Interviewer: The target is caspase recruitment domain-containing protein 16 isoform X1, from Gekkota.

Target sequence: MADTKLREVRTQFVAKVNKAVIYGVLDDLQEEQVLNEAETEEVKQQSTLTQEQARMLIDGVRRKGPSASLIAIKCLCSRDAFLAEELGLKAFLAEPQGHQTKILPEPLLHIQKNAPTMMHD

Starting binder sequence: PRIEVEEDDYNLLMEIYNHPDYEFWMDKDGEVKVLEKNGATEESPSYDFYYNQFKRLAKKYFLQ

Predicted complex (target, then binder):
């Protein structure tokens, strides 16, 4: 799971990331709607120390769940390929999930319904 | 109908569908609705992410 992967690399990420990459990733995450403007500004303004900004970034993303964390890993790979490689994040993204399409299971076919179906099951 | 979904979008839909704190659906008018479970609130950082992603996924795969 991507949020677990971020927890595993947290210490090395904080130790090695630079401010330019942090700000680039924040911009990317705001574009992807993982972080809103207030959350982005909090990372930038809570501390001027790069390592504290890194902690706030990685912890904030992890709390949002596996899919938010996966988006952040992709952003980091794009913004700092060398660090991403060193942390094993490129290898993590290359794991055998590929770009397969999937068939939506029947329960999810019902998300566009008048309410009773989703309330019951 | 069979709906083919990109793998990342599929995983996100499953993450949302199985979430213990929120249920999301779309009503007949196309509006996204949420039911909060277990005392969850809209103040959670993950709530806005899931709401926005569910809206995007519903538009992409169900509303065209």

Nothing here has been tested at the bench: the structures, and every effect on binding, are computed predictions. The first variant carries p.Leu13Met + p.Glu36Leu, in the binder's helix 1 and strand 3. How does it fare?

Designer: It is predicted to be beneficial, so it becomes the template. The starting design has no modelled pose worth trusting, so the old contacts are unknown. In the variant, the binder's Met13 packs against the target's Leu104, while Leu36 has no lasting contact. A flexible, greasy side chain plausibly suits a leucine, but the two edits are not separated.

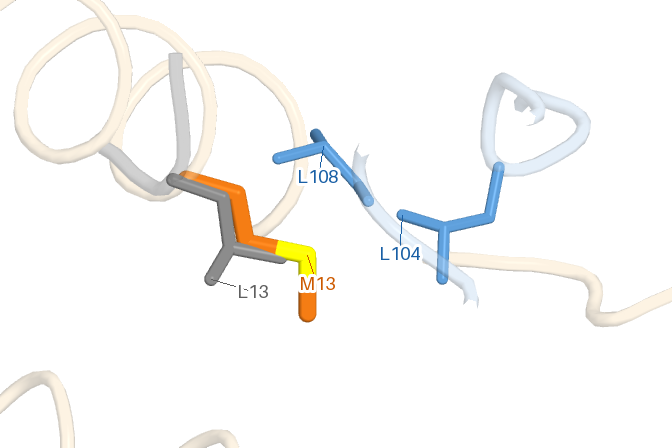
Close-up of p.Leu13Met, with the old side chain in gray, the new one in orange and the target's Leu104 and Leu108 in blue. Throughout, dashed lines are the polar contacts of just the one model drawn; the discussion ignores those that don't recur across predictions.

Interviewer: Next is p.Glu15Asp + p.Phe49Ile, in helix 1 and helix 2.

Designer: That pair is predicted to be strongly deleterious, and the template stays. There, the binder's Glu15 packs on the target's Pro66 and Ser67, and its side chain hydrogen-bonds to Ser67, both backbone and side chain. Phe49 packs on the target's Val34, Ser67, Ala68 and Ile71. The variant gives no reliable pose. Asp is shorter than Glu and Ile lacks an aromatic ring, so either edit could be costly.

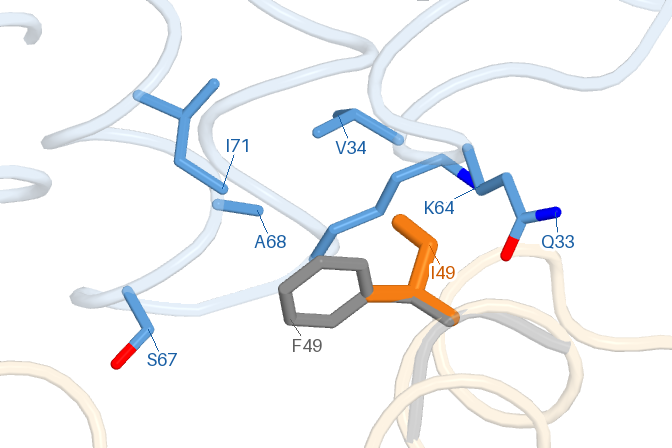
Close-up of p.Phe49Ile, laid onto the earlier design's pose, near the target's Gln33, Val34, Lys64, Ser67, Ala68 and Ile71.

Interviewer: And p.Tyr22Phe + p.Trp25Tyr, both in strand 2?

Designer: Neutral, by the prediction, so the template is unchanged. Residue 22 has no steady contact with the target before or after. Trp25 packs on the target's Lys113, Ala115 and Pro116; Tyr25 keeps the last two, perhaps because it is still a large aromatic. Elsewhere, the binder's Glu7 side chain gains a hydrogen bond to the backbone of Gly98, while the backbone of Asp27 loses one to Gln112.

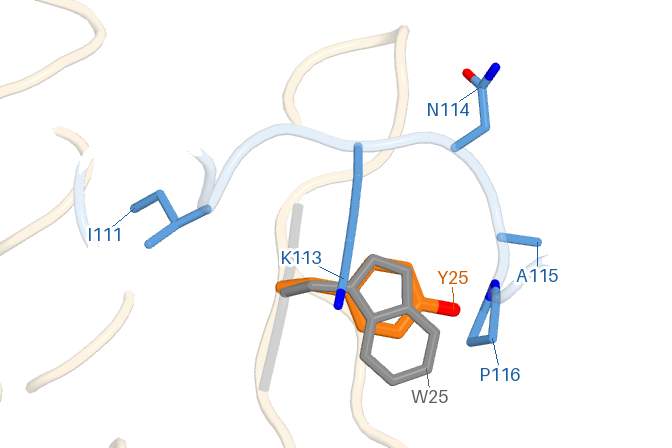
Close-up of p.Trp25Tyr, with the target's Ile111, Lys113, Asn114, Ala115 and Pro116.

Interviewer: Now p.Glu6Ser + p.Ser46Lys, in strand 1 and at helix 2.

Designer: This variant is predicted to be strongly deleterious and is dropped. In the template, Glu6 only grazes the target's Gln100 and Thr101, and Ser46 packs on Lys64. With both edits, no pose can be trusted. Contacts this modest don't explain so large a loss, or show which edit causes it.

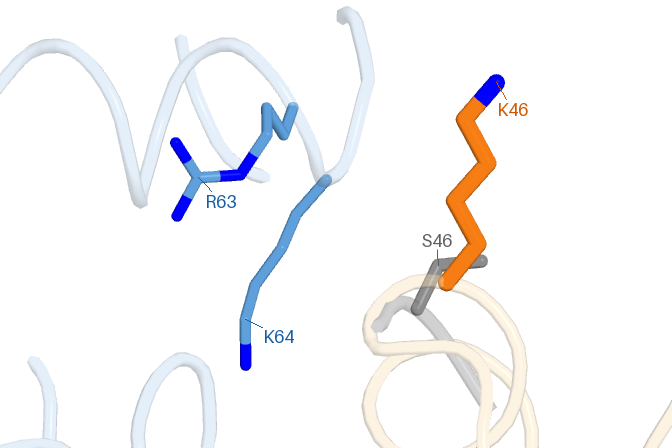
Close-up of p.Ser46Lys, with the target's Arg63 and Lys64.

Interviewer: What about p.Glu4Lys + p.Glu6Leu, both in strand 1?

Designer: The prediction is neutral, and the template stands. Lys4 packs on the target's Ile103 just as Glu4 does, and Leu6 makes the same light contact with Gln100 and Thr101 as Glu6. Both Lys and Glu have a fairly long carbon chain, which may be what Ile103 meets. Again Glu7 gains a side-chain hydrogen bond to the backbone of Gly98, and Asp27 loses its backbone bond to Gln112.

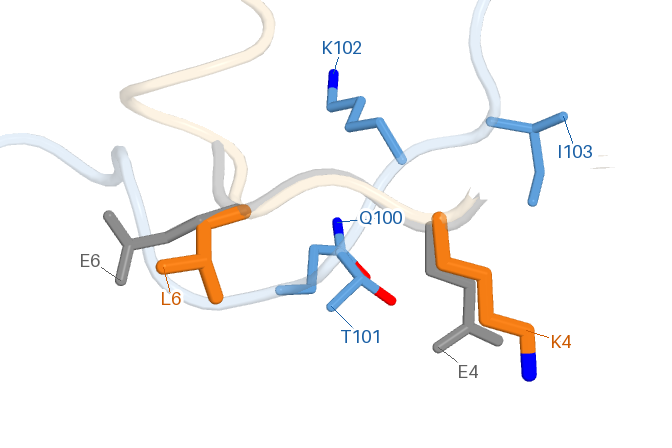
Close-up of p.Glu4Lys and p.Glu6Leu, with the target's Gln100, Thr101, Lys102 and Ile103.

Interviewer: Then p.Lys28Asp + p.Phe49Tyr, in a loop and in helix 2.

Designer: Strongly deleterious, the model predicts, so nothing is carried forward. Lys28 makes slight contact with the target's Gln112 and Lys113, whereas Phe49 packs on Val34, Ser67, Ala68 and Ile71. The variant has no dependable pose. Tyr's added hydroxyl may sit poorly in a mostly greasy patch, though Lys28Asp could share the blame.

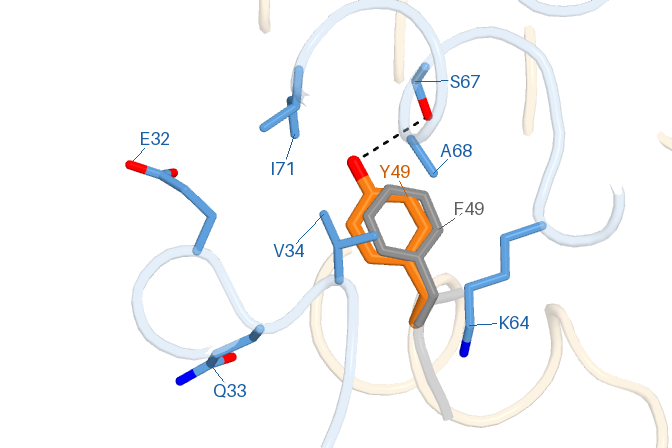
Close-up of p.Phe49Tyr, with the target's Glu32, Gln33, Val34, Lys64, Ser67, Ala68 and Ile71.

Interviewer: The next variant is p.Phe49Tyr + p.Phe62Leu, both in helix 2.

Designer: It too is predicted to be strongly deleterious, leaving the template as it is. Phe49 holds the patch just described, and Phe62 packs on the target's Leu104, Leu109 and Ile111. Neither contact can be placed with confidence in the variant. Leu is smaller than Phe and may fill less space at residue 62, but the pair doesn't separate that from the change at 49.

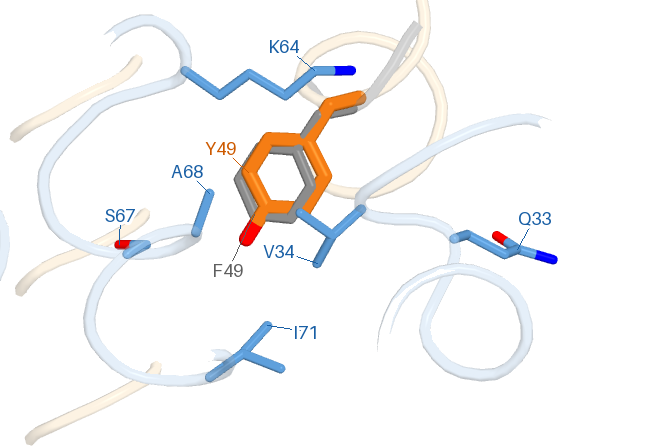
Close-up of p.Phe49Tyr, with the target's Gln33, Val34, Lys64, Ser67, Ala68 and Ile71.

Interviewer: How about p.Leu12Phe + p.Ala58Arg, in helix 1 and helix 2?

Designer: A strongly deleterious pair, according to the prediction; the template holds. Leu12 lightly meets the target's Ser67, and Ala58 lightly meets Ile111. The variant has no pose to rely on. Arg58 would bring bulk and charge near a greasy isoleucine, a possible reason, but Phe12 may matter as well.

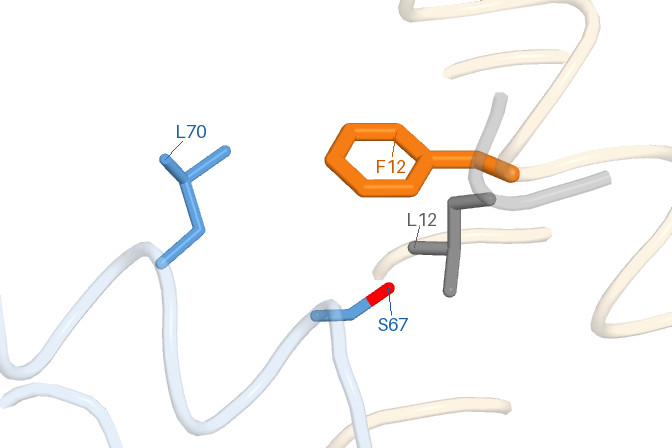
Close-up of p.Leu12Phe, with the target's Ser67 and Leu70.

Interviewer: And p.Leu12His + p.Glu15Tyr, both in helix 1?

Designer: The variant is predicted to be strongly deleterious, so the template remains. Leu12 makes its light contact with the target's Ser67, next to Glu15, which packs on Pro66 and Ser67 and hydrogen-bonds to Ser67. No confident pose survives the edits. Tyr lacks Glu's acidic group, so those bonds are probably hard to replace; the part played by His12 is unclear.

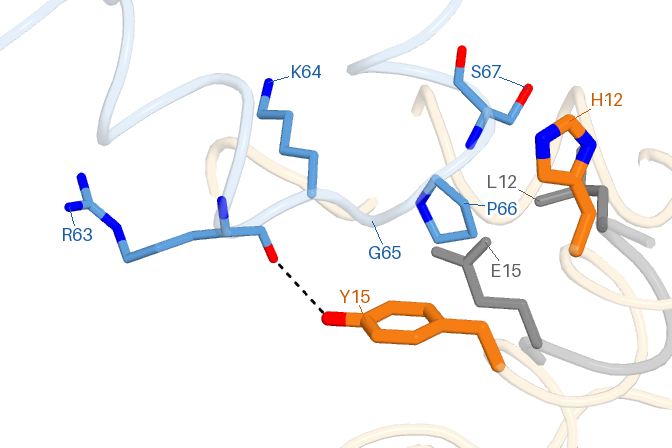
Close-up of p.Leu12His and p.Glu15Tyr, with the target's Arg63, Lys64, Gly65, Pro66 and Ser67.

Interviewer: Next, p.Met13Leu + p.Asn52Gln, in helix 1 and helix 2.

Designer: Predicted neutral, so the template is kept. Met13 packs on the target's Leu104; Leu13 touches Leu104 and Leu108 only lightly. Asn52 has a slight contact with Gln33, which becomes real packing with Gln52. Leu is as greasy as Met, which may be why the change is tolerated.

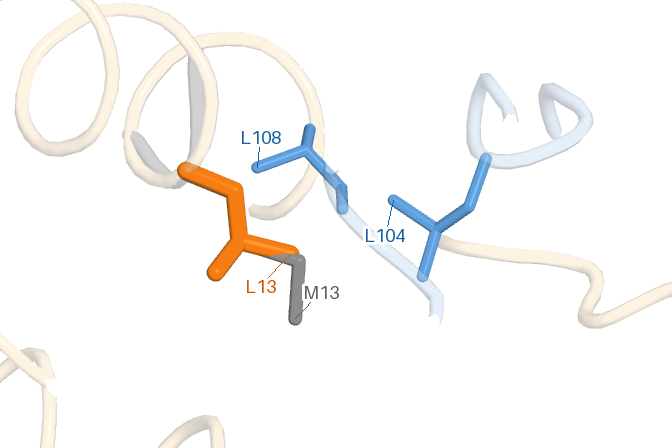
Close-up of p.Met13Leu, with the target's Leu104 and Leu108.

Interviewer: Now p.Glu7Asp + p.Pro45Ala, in helix 1 and a loop.

Designer: This one is predicted to be deleterious, and the template stays. Glu7 packs on the target's Gly98 and Lys102, its side chain hydrogen-bonds to the backbone of His99 and Gln100, and its backbone pairs with that of Gln100. Pro45 packs on Arg63, and its backbone bonds to Lys64. The variant's pose is not reliable. Asp's shorter side chain may fail to keep Glu7's contacts, but Pro45Ala is not ruled out.

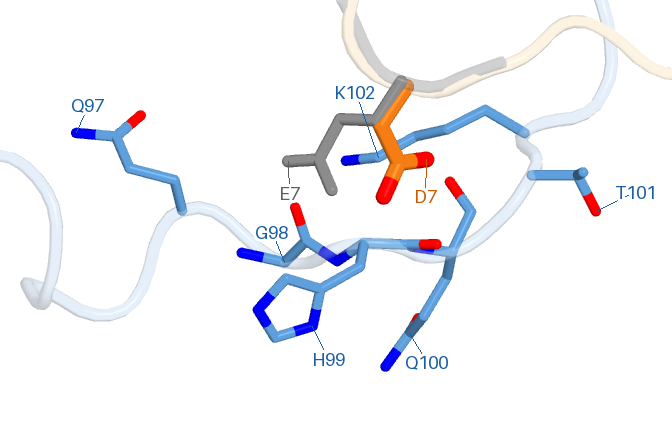
Close-up of p.Glu7Asp, laid onto the earlier design's pose, near the target's Gln97, Gly98, His99, Gln100, Thr101 and Lys102.

Interviewer: What does p.Gly30Arg + p.Lys37Leu do, in strand 3 and a loop?

Designer: The predicted effect is deleterious, so the template is retained. Gly30 only brushes the target's Gln112, and Lys37 has no steady contact. With the edits, the pose is no longer trustworthy. Arg is far larger than Gly and may crowd this spot, though the pair leaves that unproven.

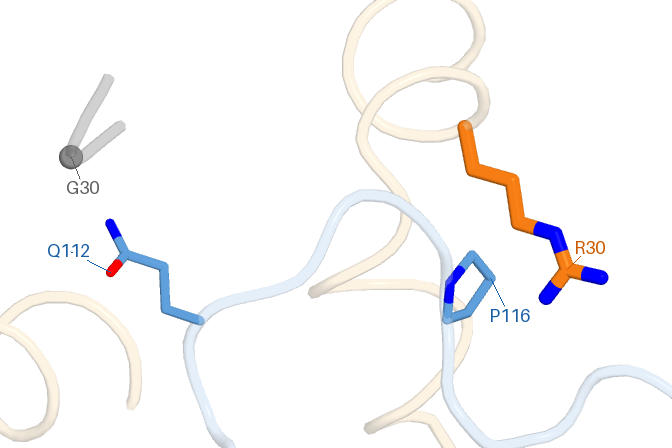
Close-up of p.Gly30Arg, laid onto the earlier design's pose, near the target's Gln112 and Pro116.

Interviewer: And p.Trp25Tyr + p.Ala58Leu, in strand 2 and helix 2?

Designer: Neutral overall, the model predicts, and the template is unchanged. Trp25 packs on the target's Lys113, Ala115 and Pro116, while Tyr25 packs on Asn114 and Pro116. Leu58 keeps Ala58's light touch on Ile111. Glu15 loses its packing on Ser67, Tyr17 its packing on Pro107, and Met26 its backbone pairing with Lys113. A retained aromatic at 25 may help offset these losses.

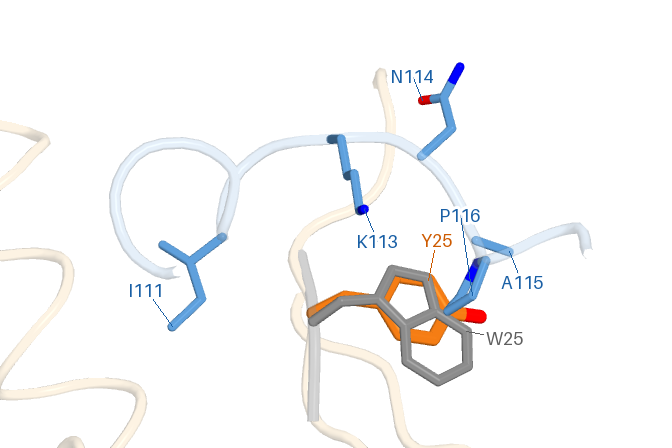
Close-up of p.Trp25Tyr, with the target's Ile111, Lys113, Asn114, Ala115 and Pro116.

Interviewer: Next comes p.His19Asp + p.Ser46Lys, in a loop and at helix 2.

Designer: It is predicted to be beneficial and becomes the new template. Residue 19 has no steady contact in either version, and Lys46 packs on the target's Lys64 as Ser46 does. Packing by Glu23 and Leu35 on Pro116 disappears. The contacts don't explain the gain. They do show that Lys46 can be accommodated, despite the earlier failure alongside Glu6Ser.

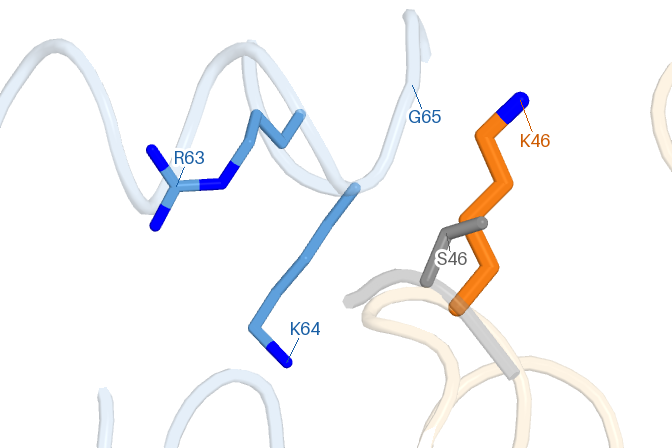
Close-up of p.Ser46Lys, with the target's Arg63, Lys64 and Gly65.

Interviewer: On that template, p.Glu4Asp + p.Tyr50His, in strand 1 and helix 2.

Designer: The pair is predicted to be deleterious and goes no further. Glu4 packs on the target's Ile103; Asp4 only skims Lys102 and Ile103, probably because it is shorter. Tyr50's slight contact with Lys64 vanishes with His50. Also lost are Tyr17's packing on Pro107, Met26's backbone pairing with Ile111 and Pro45's packing on Arg63.

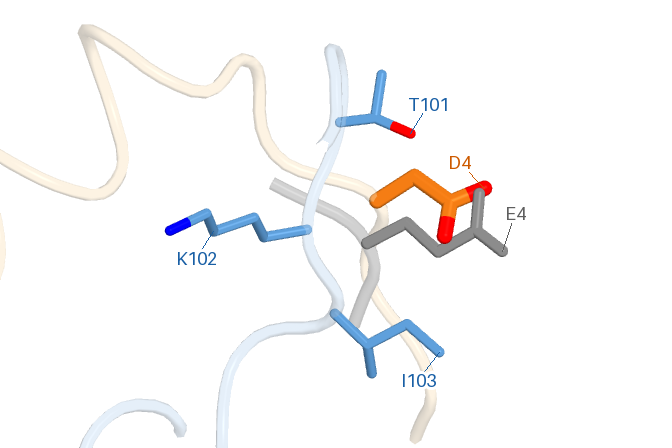
Close-up of p.Glu4Asp, with the target's Thr101, Lys102 and Ile103.

Interviewer: Then p.Asp8Phe + p.Ala58Val, in helix 1 and helix 2.

Designer: Strongly beneficial, by the prediction, and so the template from here on. Asp8 forms a salt bridge with the target's Lys74. Phe8 gives that up and packs on Ser67, Leu70 and Ile71 instead. Residue 58 has no steady contact before or after. A greasy aromatic plausibly suits Leu70 and Ile71 better than a charge does, although Val58 might contribute.

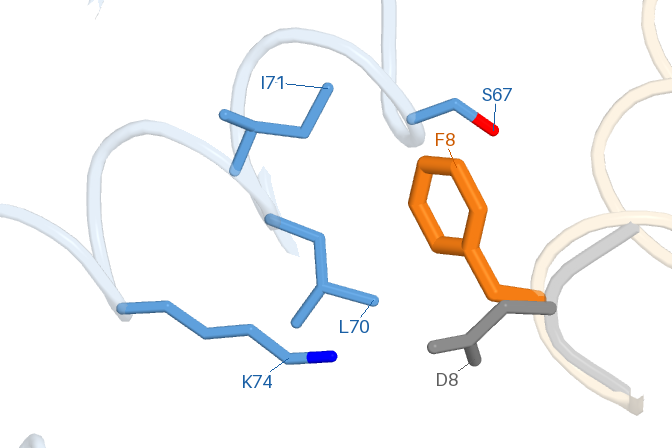
Close-up of p.Asp8Phe, with the target's Ser67, Leu70, Ile71 and Lys74.

Interviewer: What of p.Pro1Lys + p.Glu23Ala, in a loop and strand 2?

Designer: Deleterious, the model predicts, so the template stands. Lys1 keeps Pro1's light touch on the target's Leu109. Glu23 has no steady contact, while Ala23 packs on Pro116. Against that gain, Tyr17 loses its packing on Pro107, Asp48 its hydrogen bond to Asn36, and Asn52 its packing on Gln33. Those losses may outweigh it.

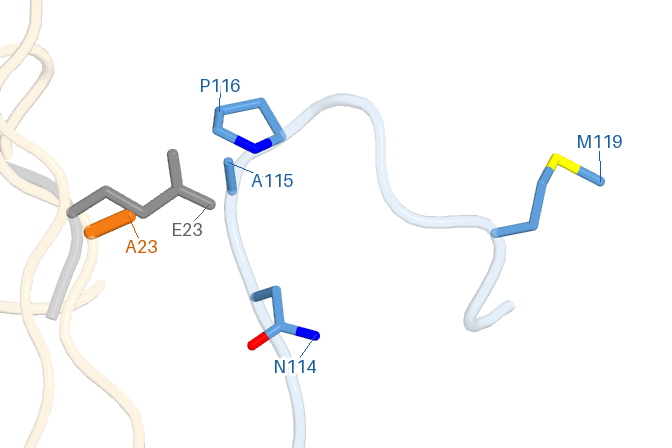
Close-up of p.Glu23Ala, with the target's Asn114, Ala115, Pro116 and Met119.

Interviewer: And p.Trp25Tyr + p.Phe49Tyr, in strand 2 and helix 2?

Designer: The prediction is deleterious, and the template is kept. Trp25 packs on the target's Ala115 and Pro116; Tyr25 just touches Ile111. Tyr49 packs on Val34, Lys64 and Ala68, and its side chain gains hydrogen bonds to Ser67 and to the backbone of Ala68, but it loses Phe49's packing on Ile71. Those polar gains apparently don't compensate. Glu7 also loses its backbone pairing with Gln100 and its packing on Lys102, which Tyr10 no longer packs on either.

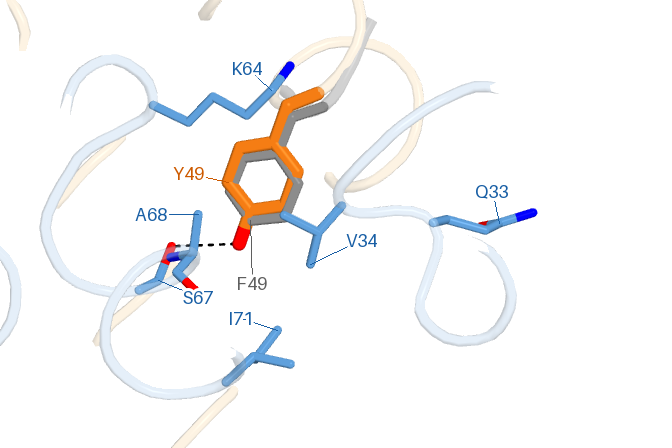
Close-up of p.Phe49Tyr, with the target's Gln33, Val34, Lys64, Ser67, Ala68 and Ile71.

Interviewer: Which design ends up as the overall best?

Designer: The variant with Phe8 and Val58, which also carries Met13, Asp19, Leu36 and Lys46. It is predicted to be far better than the start, with a confident modelled interface.

Final binder sequence: PRIEVEEFDYNLMMEIYNDPDYEFWMDKDGEVKVLLKNGATEESPKYDFYYNQFKRLVKKYFLQ

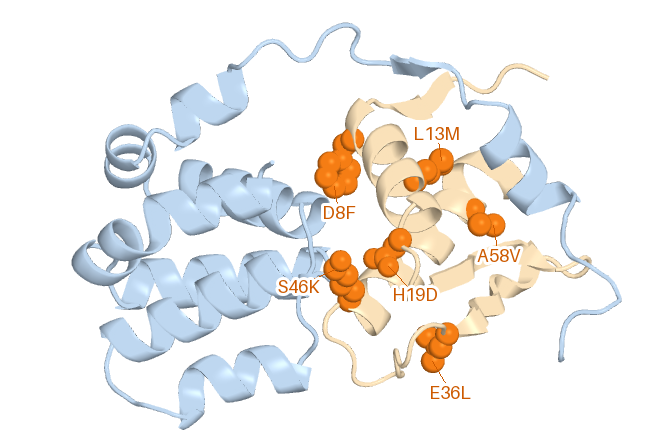
The whole final complex, with the target in pale blue, the binder in pale orange and the side chains that differ from the start as orange spheres.

Interviewer: So what does this target want from a binder?

Designer: The predictions favor greasy side chains over the target's hydrophobic surface. Phe49 covers Val34, Ala68 and Ile71, and every variant that replaces it, with Ile or Tyr, is predicted to be worse, though always with a second edit present. Phe8 extends that cover to Leu70. Position 13 accepts Met or Leu near Leu104, and Phe62 packs there too. Position 25 appears to need an aromatic near Pro116: Tyr in place of Trp is neutral twice, and the one poorer result includes Phe49Tyr.

Around this sit more specific polar contacts. Glu15 bonds to Ser67 and Glu7 meets the stretch from Gln97 to Lys102, so keeping Glu at both is the safer choice. Position 4 takes Glu or Lys, but probably not the shorter Asp.

The predictions advise against a hydroxyl at 49, and urge caution with Arg at 58, where Ala, Leu and Val are tolerated, with Phe or His at 12, and with Arg at 30. Those cautions come from paired edits, so each remains a suspicion.